Our target was the PhoU domain-containing protein from Archaea, and our binder was a minibinder of 91 residues.

Target sequence: MRGMIEDALRSFAEDDLSYIEDIADRDDEVDAIWDSVFRESITYMMEDAKKITPFTHYLMVSRHLERCGDHACKIAEKVHYKVTGEHIEIK
Starting binder sequence: HPSEEEVEEIFEQIIKLFEKAIKTAEIILKLTEKLEAKGDKITEKDYKRLIRRLRRLLRFLKMILIYAKMIDDKIVIIMTKELIKRVEDLL

Structure prediction before any mutation:
């Protein structure tokens, strides 16, 4: 039961390429879902203005989680450097 | 199918749960920023605190999803499923 944060706090020495490829594939899927949600959300809010509130709340949570992910990646980069002496960039 | 009055009541509960989710996500963000700064000085207590907050956020999101399904709010269902996935990826 390990997530991105636990992996970032531990070494990525094993199967790092597979993990990176999986993240890349998921990013493409998220982009497609996001575009669909964005377009439907506009129609949703145009039909009923009170729907703006939950959409705004979603955006705020989404932004916070994105930043959490960024910090987790930076932690993983620091751990990798500590262990190997080489810098990498995790997206 | 819930009545229009029941839909409005459930929608208000969704809003309140999103507000709690926002506050929890902000706490998580600040904690991940602090952990990034600590690097290899991160303690097990720090890690357990972060996991506890992520699980609390997940509980709020899962409750939102239940309510969204009760009123068949397709946009909130999609948005909330996406957020749940992102929290689970962090865990």

Everything I say here about structure and binding was computed, not measured.

The first candidate carried E26L + I28Y + M79I. Put simply, these edits were predicted to make the binder stick to the target much less tightly, so the starting design stayed as the reference. In that design, E26 on helix 1 sat at the margin of the target's H64, I28 lay against C68, and M79 on helix 3 packed against V37, F55 and Y58. The model gave no trustworthy placement for the edited complex, so the new contacts can't be described, and the contacts don't tell us which edit did the harm.

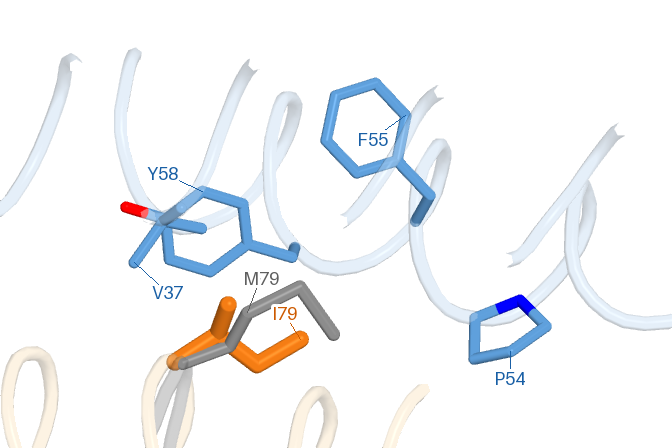
Old side chains are gray, new ones orange and target residues blue: M79I, laid onto the earlier design's pose, near V37, P54, F55 and Y58. Only one of the repeated predictions is pictured each time, with dashes for its possible hydrogen bonds; only those that persist from model to model count as bonds in the text.

Next came T32S + E82H + D89N. The variant was predicted to bind more strongly, by a plain margin, and all three edits were carried into the new reference. S32 on helix 1 kept T32's contacts with the target's C68 and H71. On helix 3, E82 had hydrogen-bonded to Y58; H82 kept that bond, added one to the backbone of V30, and packed against I33, W34 and V37 as well. N89 kept the backbone pairing with M4 while its side chain bonded to the backbone of R26. My inference is that an aromatic, polar histidine suited this mixed patch better than a charged glutamate, though the three edits were never separated.

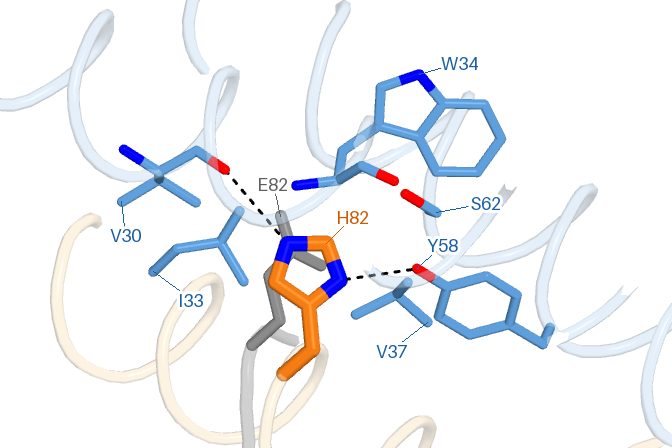
E82H, with the target's V30, I33, W34, V37, Y58 and S62.

Then we tried E36K + M79S + L90M. The prediction: a worse binder, and the reference held. On helix 1, E36 had bonded to the target's H71 through its side chain; K36 lost that bond but kept its backbone bond to K78. On helix 3, S79 touched only Y58, where M79 had also reached V37, P54 and F55. M90 still packed against I5, L65 and C68, but the backbone bonds to M4 and I5 were gone. A small polar serine probably filled this nonpolar spot poorly, and a lysine so near the target's K74 and K78 may not have helped.

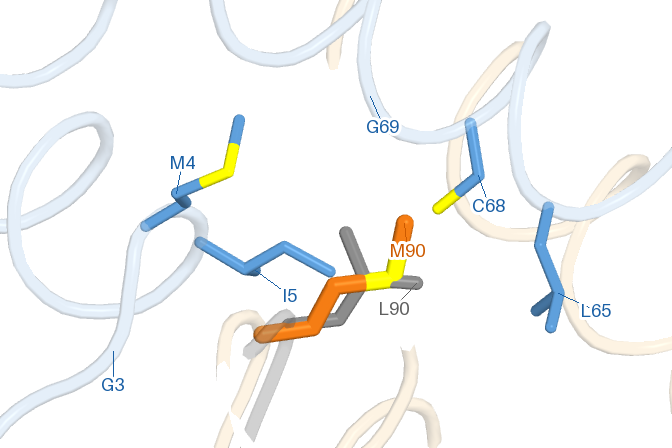
L90M, with the target's G3, M4, I5, L65, C68 and G69.

The next candidate was E19T + Y47G. Predicted affinity class: unaltered, so the reference did not change. E19 on helix 1 only grazed the target's H57, and T19 did the same. Y47 on helix 2 had packed against I5, E6 and L9, and G47 kept just a faint touch on L9. Losing a whole aromatic ring at no predicted cost suggests that this contact contributed little, or that small gains nearby, such as the binder's I51 reaching I5, made up for it.

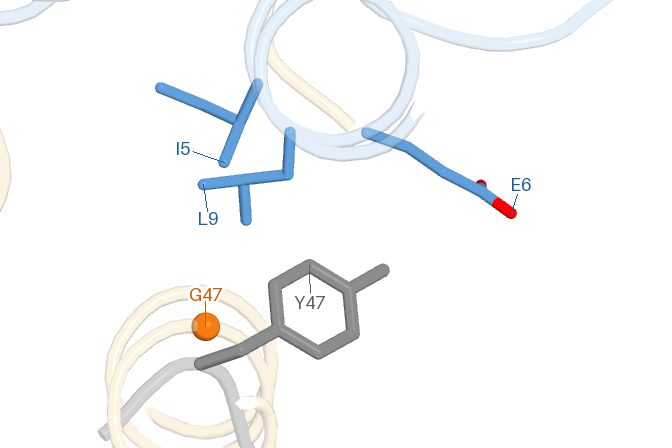
Y47G, with the target's I5, E6 and L9.

Helix 3 was edited twice in M79V + L83Q. As a variant of the reference, this was predicted to be a weaker binder of the target, and it was set aside. V79 kept V37, F55 and Y58 but lost P54. L83 had packed against Y58, V61 and S62; Q83 gained a hydrogen bond to the backbone of Y58 and gave up S62. H82 also lost its packing on Y58. Perhaps the shorter valine and the polar glutamine both filled this largely nonpolar surface less well, but we can't divide the blame.

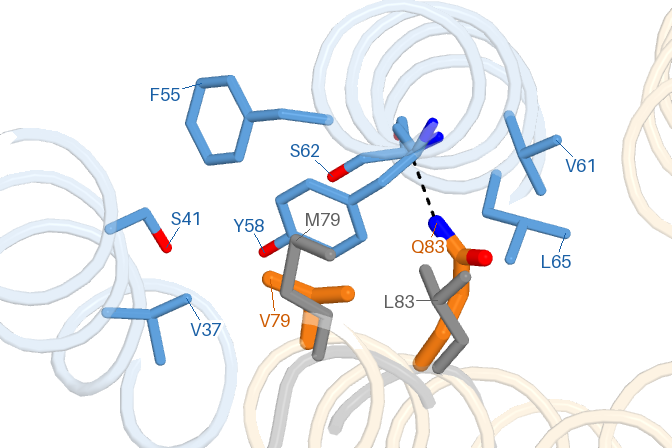
M79V and L83Q, with the target's V37, S41, F55, Y58, V61, S62 and L65.

Here F18L + L29Y was examined, two edits on helix 1. Binding to the target was predicted to be unaffected by them, and the reference stayed. L18 kept F18's contacts with the target's P54 and H57. Y29 widened L29's contact with R67 to include H64 and H71, while the neighboring E33 lost its salt bridge with R67. That loss may have offset the tyrosine's gain. At position 18, a bulky nonpolar side chain seemed to be enough, ring or no ring.

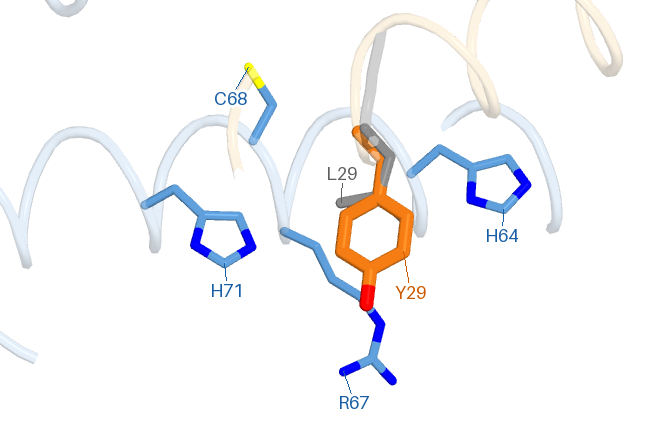
L29Y, with the target's H64, R67, C68 and H71.

We turned to I22V + R86Q. Put simply, the model expected this binder to stick to the target just as before, and the reference was kept. V22, on helix 1, touched the same H57, M60 and V61 as I22. On helix 3, R86 had a salt bridge with the target's D31; Q86 lost it but hydrogen-bonded to S62, side chain and backbone. One polar interaction seems to have stood in for another.

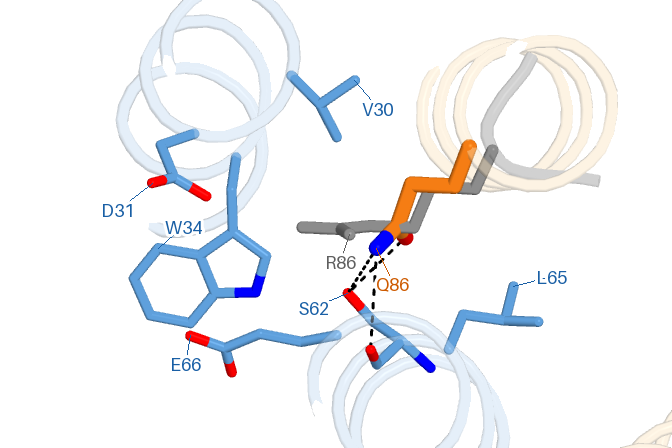
R86Q, with the target's V30, D31, W34, S62, L65 and E66.

Next was D40I + L54M + R86K. This variant was predicted to bind as strongly as the reference, which remained in place. In its loop, I40 touched the target's F12 just as D40 had. M54 on helix 2 made a firmer contact with I5 than L54 did. K86 kept the salt bridge with D31, as its matching positive charge would allow, and exchanged a contact with E66 for one with S62.

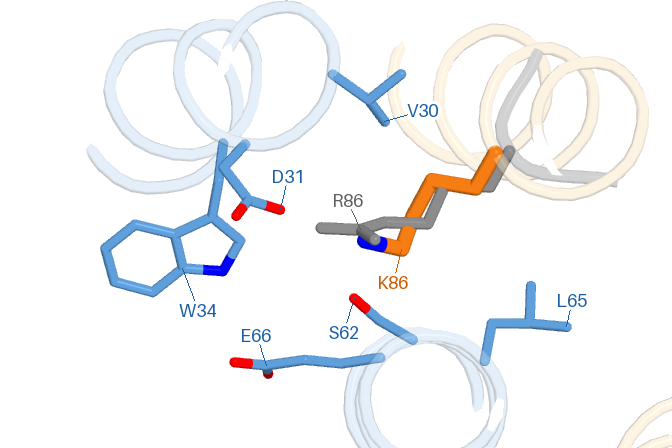
R86K, with the target's V30, D31, W34, S62, L65 and E66.

Then came I22M + L90K. The prediction: a worse binder, and the reference stood. M22 on helix 1 lost the target's V61 but held H57 and M60. Near the end of helix 3, K90 gained a salt bridge with D27, but lost its backbone bond to M4 and its packing on C68. Placing a charged lysine beside I5 and L65 probably cost more than the new salt bridge returned, although M22 may have contributed.

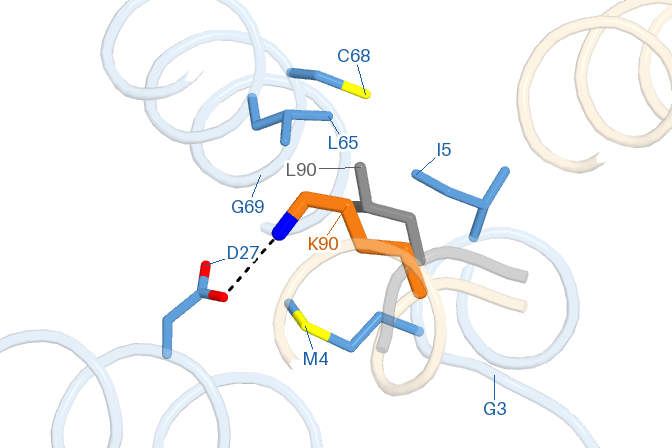
L90K, with the target's G3, M4, I5, D27, L65, C68 and G69.

The next candidate carried E33K + M79R + R86P. Predicted affinity class: badly compromised, with the reference unchanged. On helix 1, K33 lost E33's salt bridge with the target's R67 and placed like charges near each other. On helix 3, R79 bonded to the backbone of S41 but lost V37 and P54. P86 gave up the salt bridge with D31, and proline usually disrupts a helix. Any of these could have hurt, and nothing here separates them.

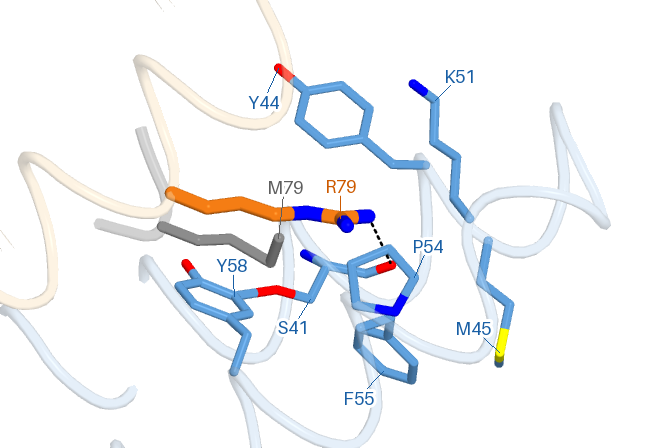
M79R, with the target's S41, Y44, M45, K51, P54, F55 and Y58.

F18Y + L57F kept both positions bulky. As a variant of the reference, it was predicted to be an equally effective binder of the target, so nothing was carried forward. Y18 on helix 1 still packed against H57, exchanging P54 for Y58. F57 on helix 2 kept L65 and added V61. E33's salt bridge with R67 disappeared again. The aromatic replacements seemed to fit, but the extra contact brought no predicted gain.

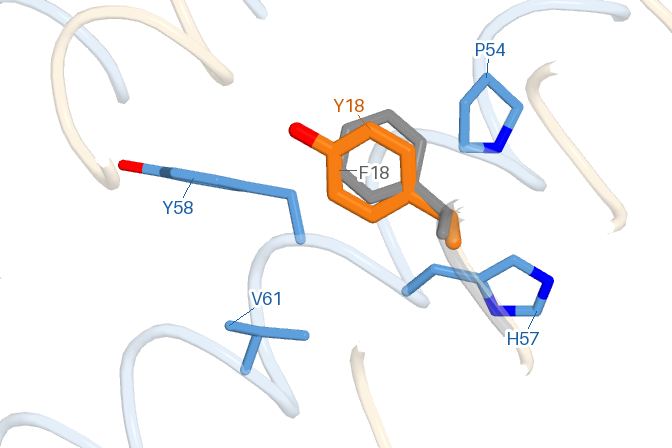
F18Y, with the target's P54, H57, Y58 and V61.

Here I75L + M79I was examined, both on helix 3. Binding to the target was predicted to be plainly enhanced by them, and the pair joined the reference. L75 kept the target's S41 and Y44, dropped E40, and gained K51 and P54. I79 lost V37 but held P54, F55 and Y58. Perhaps leucine's shape let it reach the nonpolar P54 better than isoleucine could. M79I had also been in the very first candidate, which fared badly, so its own share remains unclear.

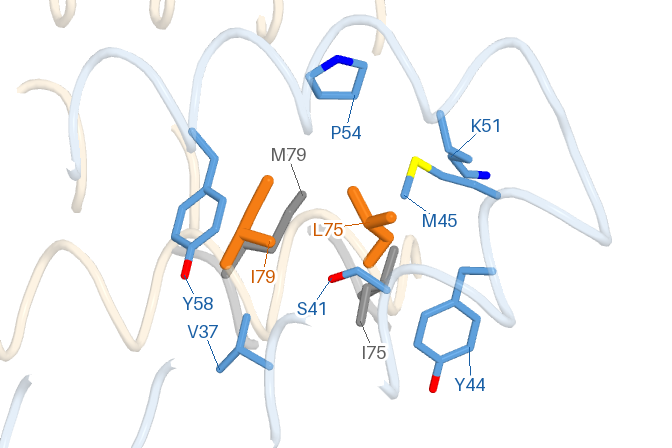
I75L and M79I, with the target's V37, S41, Y44, M45, K51, P54 and Y58.

Against this new reference we tried L57N + L90K. Put simply, the edits were predicted to make the binder stick to the target much less tightly, and they were dropped. N57 on helix 2 only brushed the target's L65, where L57 had packed. K90 kept its backbone bond to I5 but lost C68, and this time formed no salt bridge with D27. Two polar side chains around the nonpolar L65 probably weakened that patch.

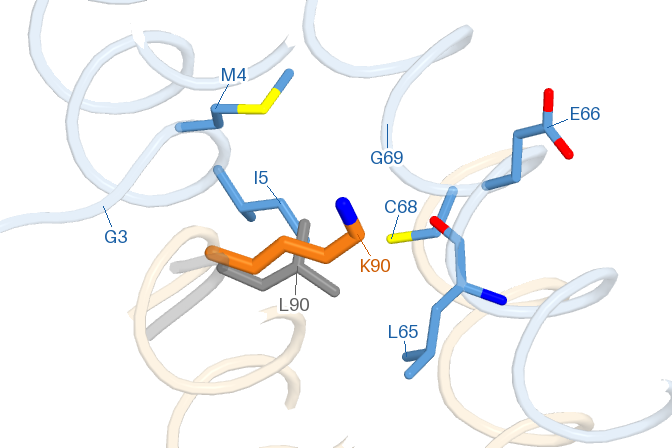
L90K, with the target's G3, M4, I5, L65, E66, C68 and G69.

Two helix 1 edits followed, F18G + A25D. The variant was predicted to bind much less strongly, so the reference stayed. G18, with no side chain, lost the target's P54 and H57 altogether. D25 actually kept A25's contacts with V61 and H64 and added a hydrogen bond to H64. The emptied position 18 is therefore the likelier cause, but the two edits were not tested apart.

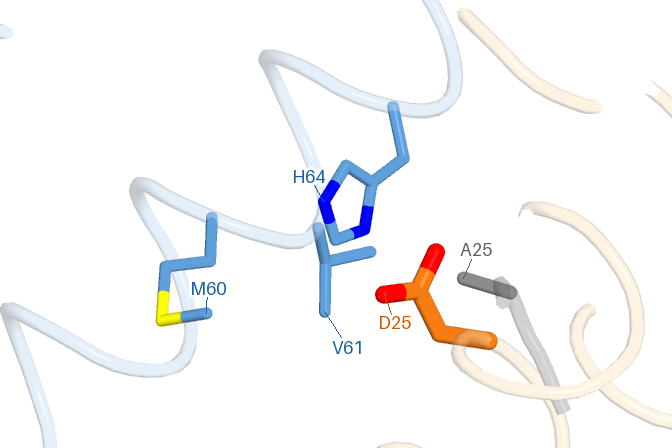
A25D, with the target's M60, V61 and H64.

I22V returned, now alongside a helix 3 edit: I22V + V87R. The prediction: no change in binding, and no change of reference. V22 again touched the target's H57, M60 and V61, all that I22 had touched. R87 only skimmed L65, where V87 had packed. This suggests that V87's small nonpolar contact mattered little.

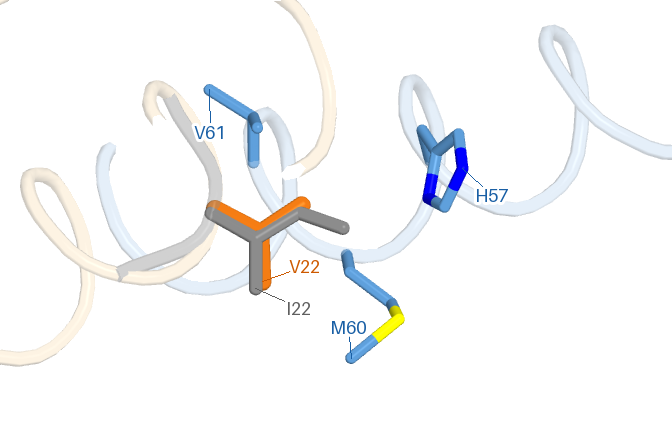
I22V, with the target's H57, M60 and V61.

Next was L29F + L75N + K85T. Predicted affinity class: compromised, and the reference was retained. F29 on helix 1 kept the target's H64 and R67 and added H71. On helix 3, N75 gained a hydrogen bond to S41 but lost its packing on P54, and T85 made only glancing contact with V30 and I33. The polar asparagine was probably a poor substitute for leucine beside P54, though K85T may have added to the loss.

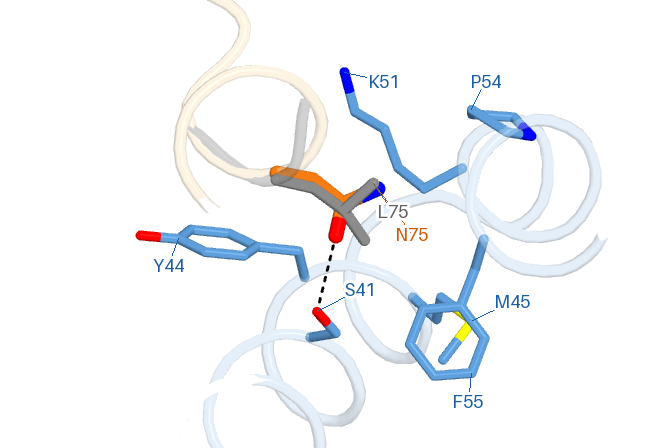
L75N, with the target's S41, Y44, M45, K51, P54 and F55.

Then we had F11V + L90M. As a variant of the reference, it was predicted to be a weaker binder of the target, and it went no further. F11, near the start of helix 1, had packed against K50 and P54; the smaller V11 held neither, and the binder's I15 and F18 also lost P54. M90 kept every contact L90 had. That points toward the lost phenyl ring, without proving it.

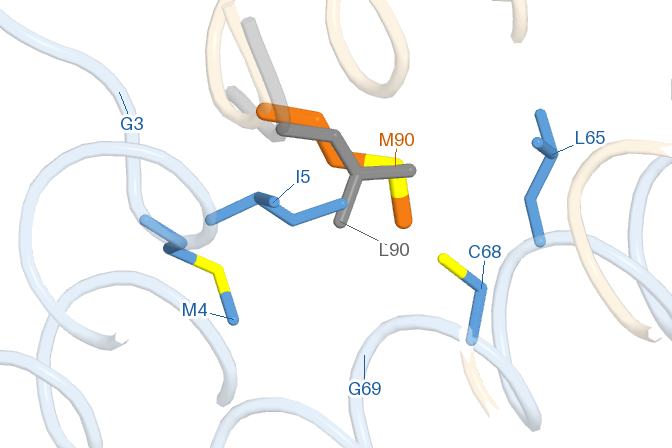
L90M, with the target's G3, M4, I5, L65, C68 and G69.

I28L + S32Y took us back to helix 1. Binding to the target was predicted to be unaffected, so the reference stood. L28 touched C68 more lightly than I28 had. Y32 kept C68 and H71 and added A72, but E36 lost its packing on H71. These small gains and losses may simply have balanced out.

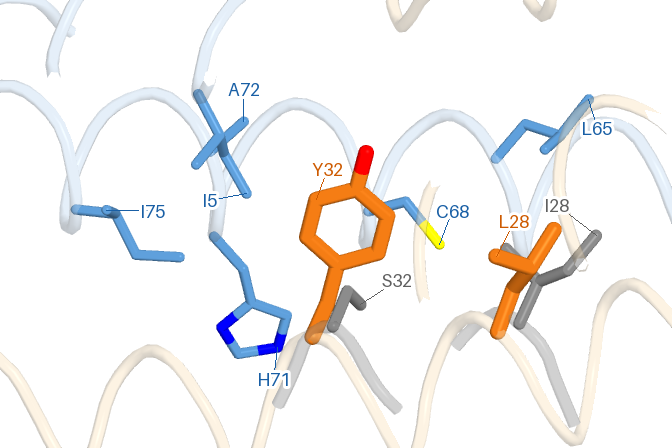
S32Y and I28L, with the target's I5, L65, C68, H71, A72 and I75.

That left the design with T32S + E82H + D89N + I75L + M79I as the overall best, predicted to bind far more strongly than the start.

Final binder sequence: HPSEEEVEEIFEQIIKLFEKAIKTAEIILKLSEKLEAKGDKITEKDYKRLIRRLRRLLRFLKMILIYAKMIDDKLVIIITKHLIKRVENLL

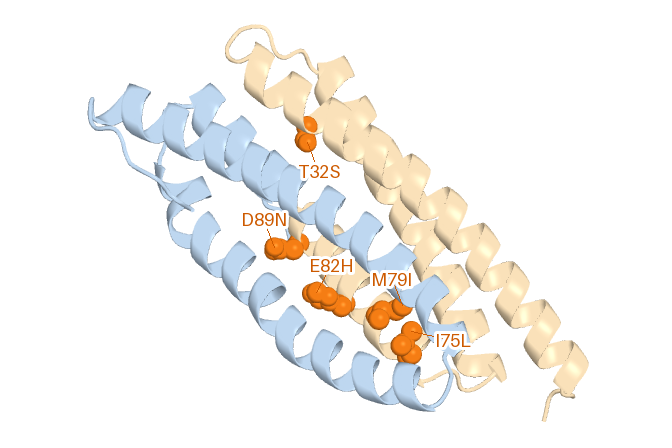
The whole final complex, with the target pale blue, the binder pale orange, and the side chains that differ from the start shown as orange spheres.

So what did this target want from a binder? The predictions favored a nonpolar stripe along helix 1. F11 and F18 faced the target's P54; leucine or tyrosine served at 18, while glycine there and valine at 11 appeared only in losing candidates. Position 22 took isoleucine or valine equally well.

On helix 3, they favored leucine at 75 and isoleucine at 79, together, against P54, Y44 and Y58. Serine, valine and arginine at 79, and asparagine at 75, all came in weaker candidates. Leucine looked safest at 90, beside I5 and L65: lysine lost twice, and methionine lost twice, always with other edits present. H82 and N89 arrived in a winning trio, where side chains able to both pack and hydrogen-bond seemed to suit the target's V30 and R26 region.

Position 86 seemed to prefer something polar, and arginine, lysine and glutamine all served. Positions 19, 32, 40, 47, 54 and 87 tolerated the changes we tried.

What to avoid, on these predictions, is polar or charged groups against the nonpolar patches around P54 and L65, side chains too small to fill them, and, more tentatively, proline in helix 3 or added positive charge near R67, K74 and K78.